A surface that mixes charged and nonpolar groups poses a double problem: a binder has to cover the hydrocarbon while compensating any polar group that it deprives of water. The target here, a bacterial ABM domain-containing protein, presented such a surface across helix, loop and strand.

Target sequence: MALQDQPAYIIKMRAKPGLGDQLFELATAGMKKSGSSDRFIMAREDEDPDVLWNFEVFRSEEVKDAYENGPLADELRDEIIGLLAEPPMRIPVHPYSALPADPS

The starting design was a helical minibinder of 91 residues: IRPEFMTKKQVTALVEVYLNEIQKKLDEGNLAEAVRLINEMLGVIILAGNKELEAVARDAMREYFKSPVTYEEFAYILVKALMKQVKRNGQ

Predicted starting complex, target first:
Amino acid sequence: MALQDQPAYIIKMRAKPGLGDQLFELATAGMKKSGSSDRFIMAREDEDPDVLWNFEVFRSEEVKDAYENGPLADELRDEIIGLLAEPPMRIPVHPYSALPADPS
Amino acid sequence: IRPEFMTKKQVTALVEVYLNEIQKKLDEGNLAEAVRLINEMLGVIILAGNKELEAVARDAMREYFKSPVTYEEFAYILVKALMKQVKRNGQ
């Protein structure tokens, strides 16, 4: 599948004050356990460790739908929402280019 | 007044003011301001410890995470749900 055909999201999350470590670990572990993404980058703002940015690329629309409607995602959402100070911002995107061109 | 020292009645009144302004910004197509106001309002709810309003917001966020709705659609749903709770609290 070409990179531009893969569904993806840019996501901003702000943890409740002082819960950034928990949010970062929970979100990272959840994405790794799901196996639904072949590329994701989880980053924290240098100036505010309670703010997490995630760029995640799902393997396909079918994999994305199966994950999002499955029990792992349900459990993860409930835990993540409990850590948030504000609603997440989820921006659907399609990747334009990447280096490396193929995920590892 | 800092949110952690506000009474339930004061929190409800302030949240209603926020909800009215958020609705106005959404209707004007000013999503950026609506987002900023939503984040401020939720900060007030959390710091004040208002569990009823927090639970309403949490339910709306759960639905947003699992659905294809846009943030703008989510914002309208959130405002409607919180306003319903605010009106109930005022009775």

All structures and binding outcomes described here were computed, and none was measured. Each round made changes to the baseline, the best binder so far, and was judged against it.

## Round 1: F74L

Where F74L was made, predicted affinity slipped. The change shrank a nonpolar side chain in binder helix 4, but neither the starting design nor the variant could be placed reliably on the target, so contacts offered no explanation.

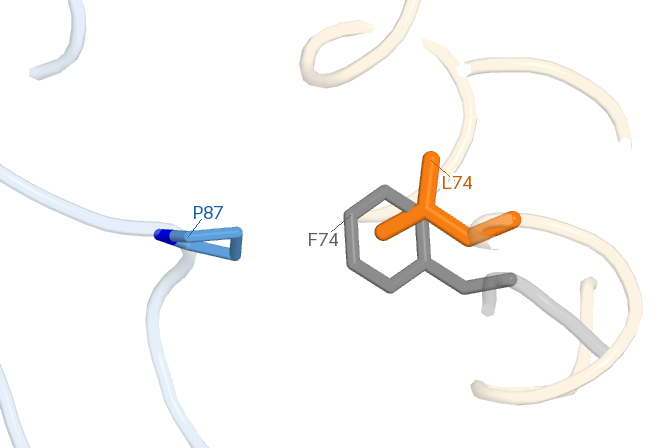
F74L is shown near target Pro87, with the old side chain gray, the new one orange and the target blue. The close-ups each come from a single predicted structure, whose polar contacts are dashed; some don't hold up in repeat predictions, and the text doesn't count them.

## Round 2: N39H/F65Q

The predicted effect of N39H/F65Q was unfavorable for binding. Helix 2 gained an imidazole and helix 3 traded an aromatic ring for an amide. The binding mode stayed uncertain, and neither change could be blamed individually.

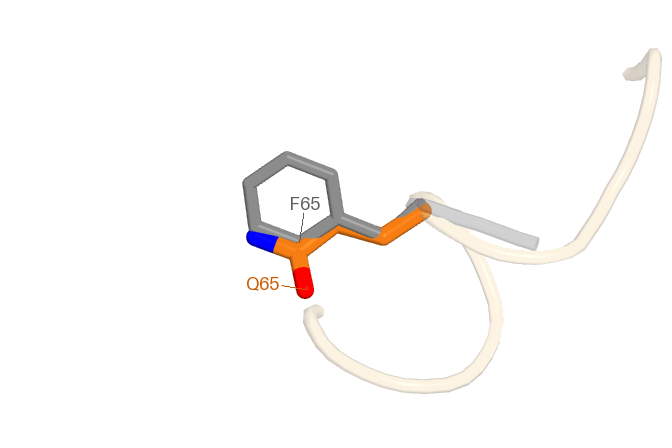
F65Q is shown with the old binder laid onto the new pose and no target residue close enough to draw.

## Round 3: V35R

V35R sent computed affinity down. A small branched side chain in helix 2 became long and cationic, with no dependable pose to show why that hurt.

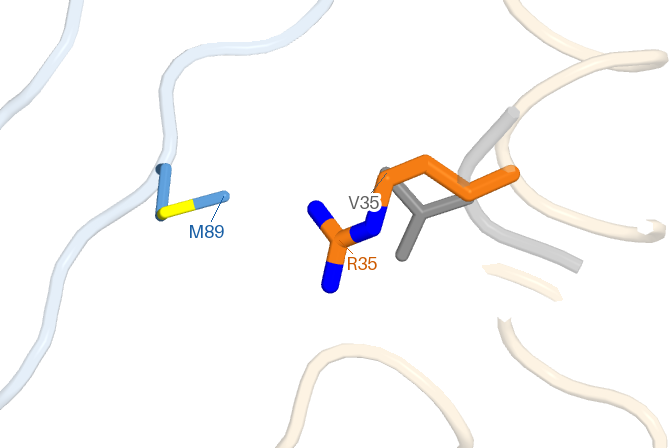
V35R is shown near target Met89.

## Round 4: I38W/L42K

With I38W/L42K, the binder was expected to bind less tightly. Bulk and charge entered helix 2 together, about a turn apart, and the unsettled complex could not distinguish their effects.

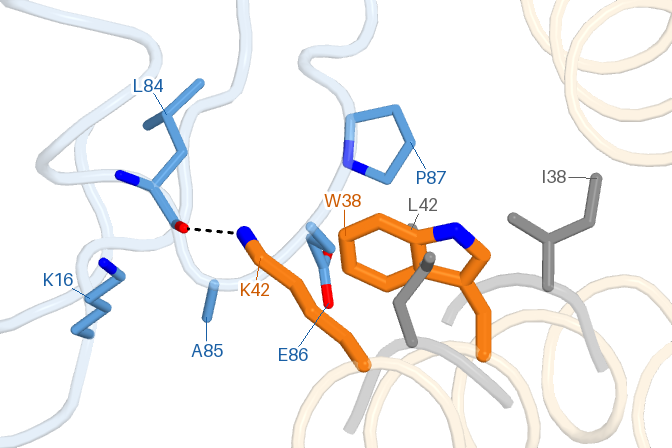
I38W/L42K is shown with target Lys16, Leu84, Ala85, Glu86 and Pro87.

## Round 5: V17S

The modelled outcome of V17S was essentially no change. Helix 1 apparently tolerated a small polar residue here, but the binder's placement remained in doubt and the change was not kept.

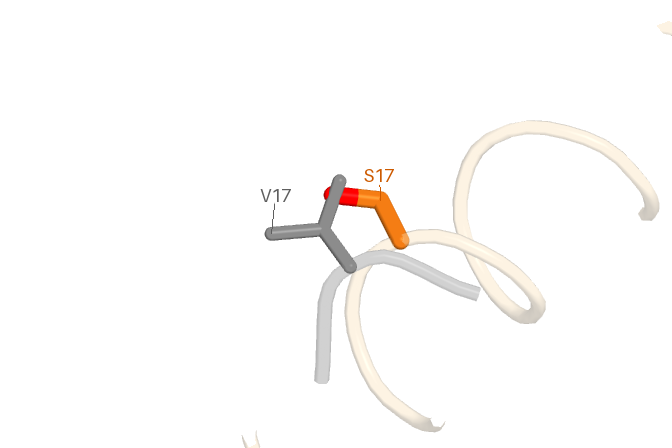
V17S is shown with no target residue close enough to draw.

## Round 6: F65N

Where F65N was made, predicted affinity fell. A short amide offers much less nonpolar surface than a phenyl ring, although no trustworthy contacts were available to support that explanation.

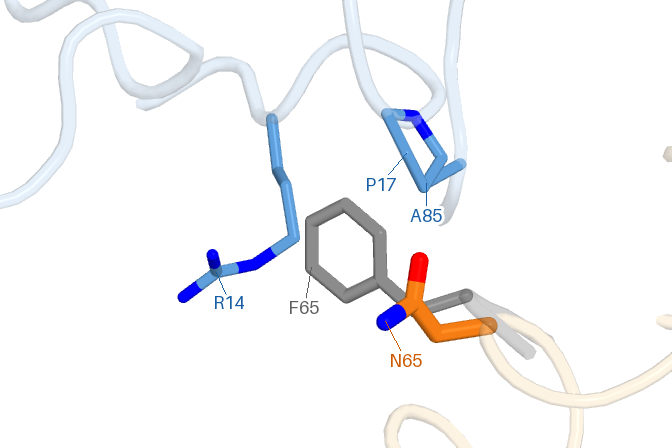
F65N is shown with target Arg14, Pro17 and Ala85, the old binder laid onto the new pose.

## Round 7: R62Y

R62Y was predicted to be roughly neutral for binding. Exchanging a positive charge for a phenol in helix 3 left the pose unresolved, and the starting design remained the baseline.

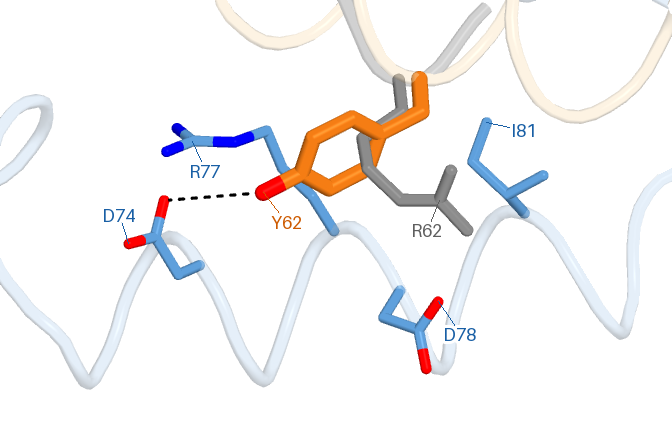
R62Y is shown with target Asp74, Arg77, Asp78 and Ile81.

## Round 8: Y64F/F65V

Computed affinity went down with Y64F/F65V. The binder lost a hydroxyl at position 64 and gained a short, β-branched residue at 65. Valine generally suits helices poorly, but the paired changes and uncertain pose left the cause open.

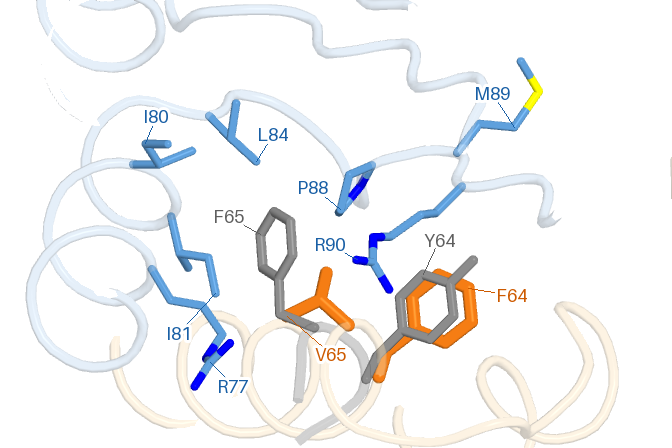
Y64F/F65V is shown with target residues including Arg77, Ile81, Pro88 and Arg90.

## Round 9: F65L

With F65L, the binder was expected to bind far more tightly. A well-defined pose now appeared, in which binder Leu65 nestled against target Arg77, Ile81 and Pro88 and made a backbone hydrogen bond to target Arg90.

These neighbors offered hydrocarbon surface, including the stem of an arginine. Leucine plausibly fitted it better than the broad, rigid phenylalanine, whereas the amides may have been too polar and valine too short, though glutamine and valine had not been tried alone. F65L entered the baseline.

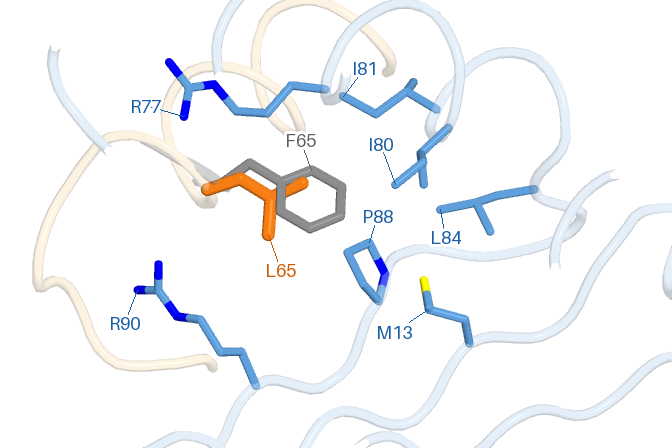
F65L is shown with target Met13, Arg77, Ile80, Ile81, Leu84, Pro88 and Arg90.

## Round 10: P68R

The modelled outcome of P68R was an improvement. Pro68, in a binder loop, had only grazed target Arg90, whereas Arg68 formed salt bridges with target Glu61 and Asp65. Its long reach and guanidinium group suited this acidic patch, apparently enough to outweigh the like charge of nearby target Lys64.

Target Arg90 also lost its packing with binder Tyr64 and its backbone hydrogen bond with binder Val69. The baseline became F65L/P68R.

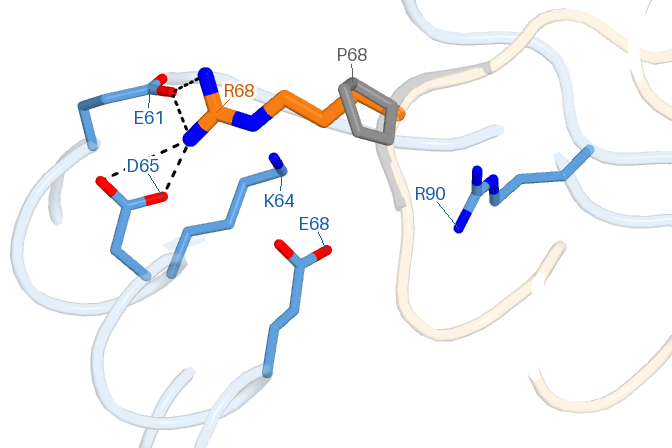
P68R is shown with target Glu61, Lys64, Asp65, Glu68 and Arg90.

## Round 11: K9E/R68D

Where K9E/R68D was made, predicted affinity dropped. Binder position 9 had no persistent target contact before or after. Asp68 gave up the arginine's salt bridges without finding another partner, and the pose shifted. This cast suspicion on position 68, though the pair did not isolate it.

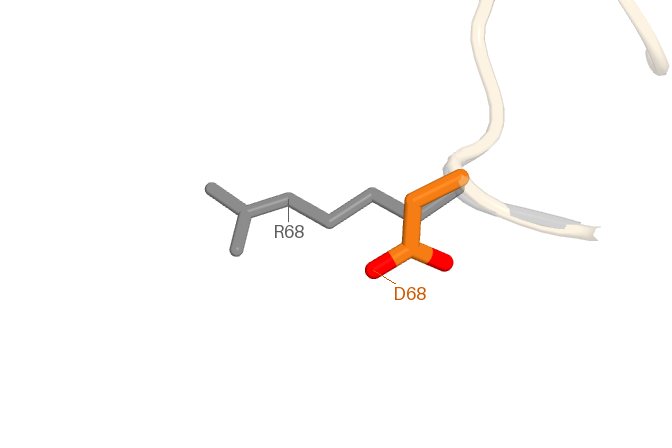
R68D is shown with the old binder laid onto the new pose and no target residue within drawing range.

## Round 12: V69A/Y71I

The predicted effect of V69A/Y71I was strongly unfavorable. Binder residue 69 still brushed target Arg90 and residue 71 still rested on target Met89, but binder Leu42 lost contact with target Glu86. The smaller side chains may have altered how the helices sat, although the local contacts did not explain so large a loss.

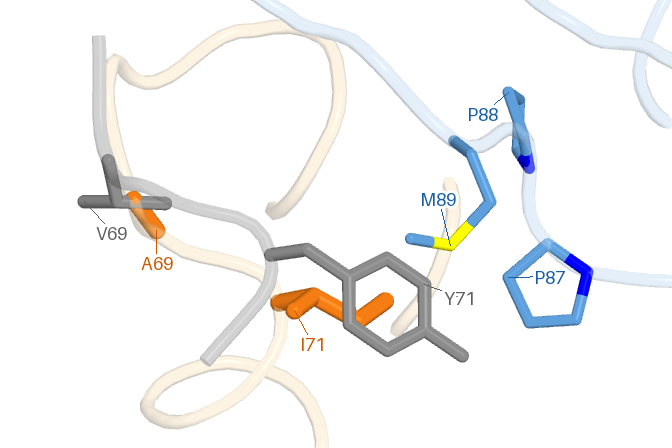
V69A/Y71I is shown with target Pro87, Pro88 and Met89.

## Round 13: I38F/R58L

I38F/R58L sent computed affinity sharply down. Binder Ile38 had lain against target Pro87 and binder Arg58 against target Ile81; the variant had no reliable placement. A ring at 38 might have crowded the interface, or leucine might have suited 58 poorly, but the two effects could not be separated.

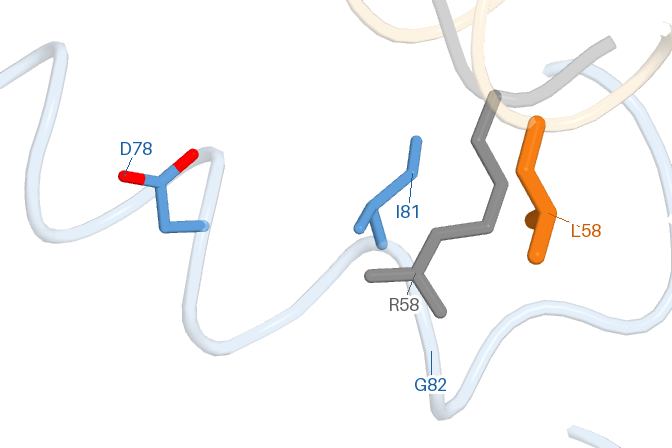
R58L is shown with target Asp78, Ile81 and Gly82.

## Round 14: N39D

With N39D, the binder was expected to bind less tightly. Binder Asn39 had both touched and hydrogen-bonded to target Glu86. Aspartate, nearly identical in shape, kept the packing but replaced a hydrogen-bond donor with a negative charge beside that carboxylate, the likely source of the penalty.

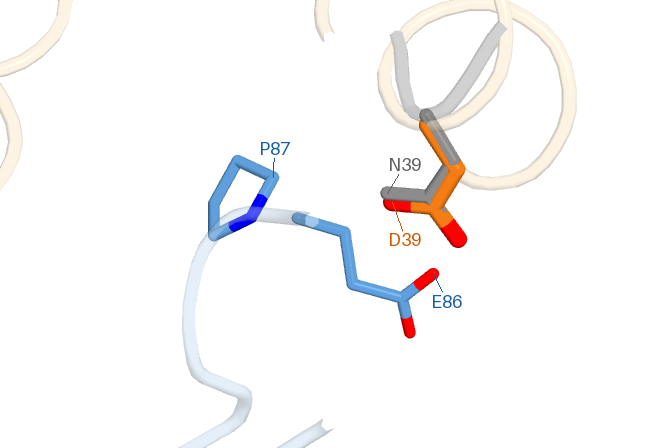
N39D is shown with target Glu86 and Pro87.

## Round 15: R62P/K66I

The modelled outcome of R62P/K66I was a steep decline. Binder Arg62 had formed a salt bridge with target Asp78, and binder Lys66 had leaned on target Arg77; afterward the pose was indeterminate. Proline removed the charge and could have distorted helix 3, though K66I may also have contributed.

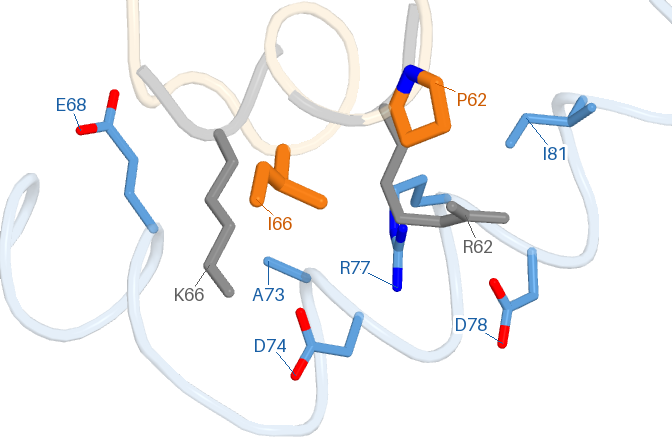
R62P/K66I is shown with target residues including Asp74, Arg77, Asp78 and Ile81.

## Round 16: E54M

Where E54M was made, predicted affinity plunged. Binder Glu54 had made only glancing contact with target Lys16, and Met54 held no lasting contact. Elsewhere, binder Lys66 came near the like charge of target Arg77, and binder Tyr64 lost its backbone hydrogen bond to target Arg90. Because charges attract at a distance, the glutamate may have helped position the whole helix.

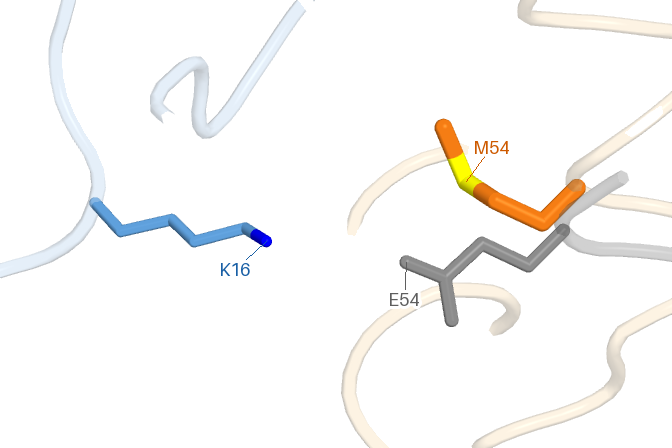
E54M is shown near target Lys16.

## Round 17: R68D

R68D alone was predicted to be strongly unfavorable for binding. The salt bridges to target Glu61 and Asp65 vanished, binder Asp68 found no stable partner, and the pose changed. This isolated the cost of the charge reversal, consistent with an acidic patch repelling a carboxylate. The contacts did not show why the loss had been milder alongside K9E.

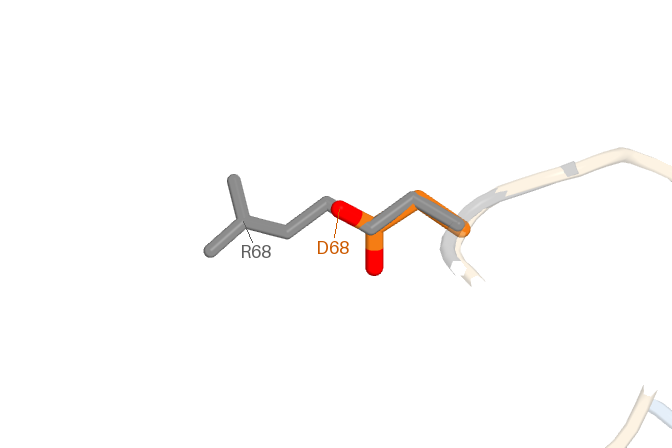
R68D is shown with the old binder superimposed on the new pose and no target residue near enough to draw.

## Round 18: R58Q/V69M

Computed affinity went up with R58Q/V69M. Binder Gln58 preserved the arginine's packing against target Ile81, suggesting that this contact needed no charge. Binder Met69 made a backbone hydrogen bond to target Arg90, which Val69 had only skimmed. Any help from the methionine side chain was probably indirect, perhaps through loop conformation. Neither change was tested alone, and both were kept.

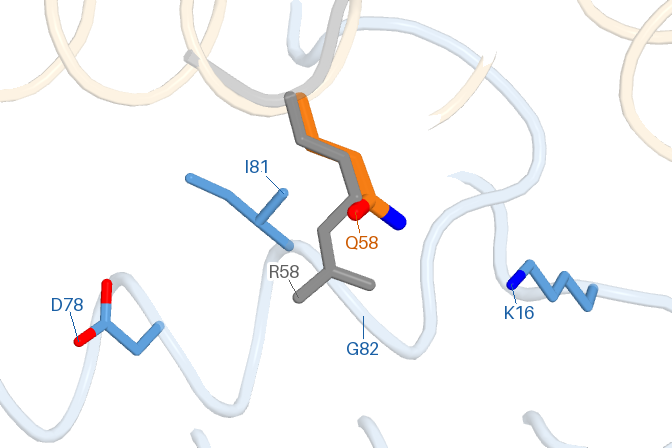
R58Q is shown with target Lys16, Asp78, Ile81 and Gly82.

## What the target favored

The best design carried R58Q/F65L/P68R/V69M, had a confidently modelled interface and was predicted to bind far better than the start.

Final sequence: IRPEFMTKKQVTALVEVYLNEIQKKLDEGNLAEAVRLINEMLGVIILAGNKELEAVAQDAMREYLKSRMTYEEFAYILVKALMKQVKRNGQ

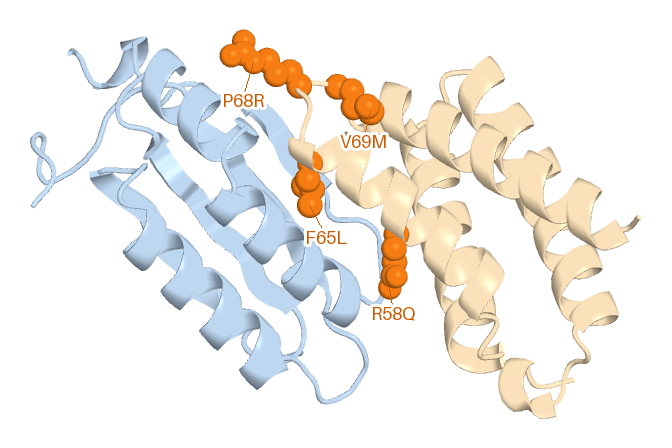
The final complex is shown with the target pale blue, the binder pale orange and the side chains that differ from the start as orange spheres.

The predictions favored a closely fitted nonpolar center, above all leucine at binder position 65, which joined Met61 against target Ile81 and Pro88. Binder Val35, Ile38, Leu42, Ile46, Tyr71 and Phe74 extended the cover along the target stretch from Ala85 to Met89. Beside them, binder residues 64, 65, 67 and 69 made backbone hydrogen bonds to target Arg90.

Around that center, the predictions favored complementary polar groups on the binder: Arg68 for target Glu61 and Asp65, Glu54 for a salt bridge to target Lys16, and the neutral donor Asn39 for target Glu86. Binder Arg62 paired with target Asp78, although its worth was never isolated in a settled pose.

They disfavored phenylalanine or a polar amide at binder position 65, acids at 39 or 68, and methionine in place of the acid at 54. Evidence from paired changes or uncertain poses also argued, less firmly, against aromatic bulk at 38, positive charge at 35 or 42, smaller residues at 71 or 74, and proline within helix 3.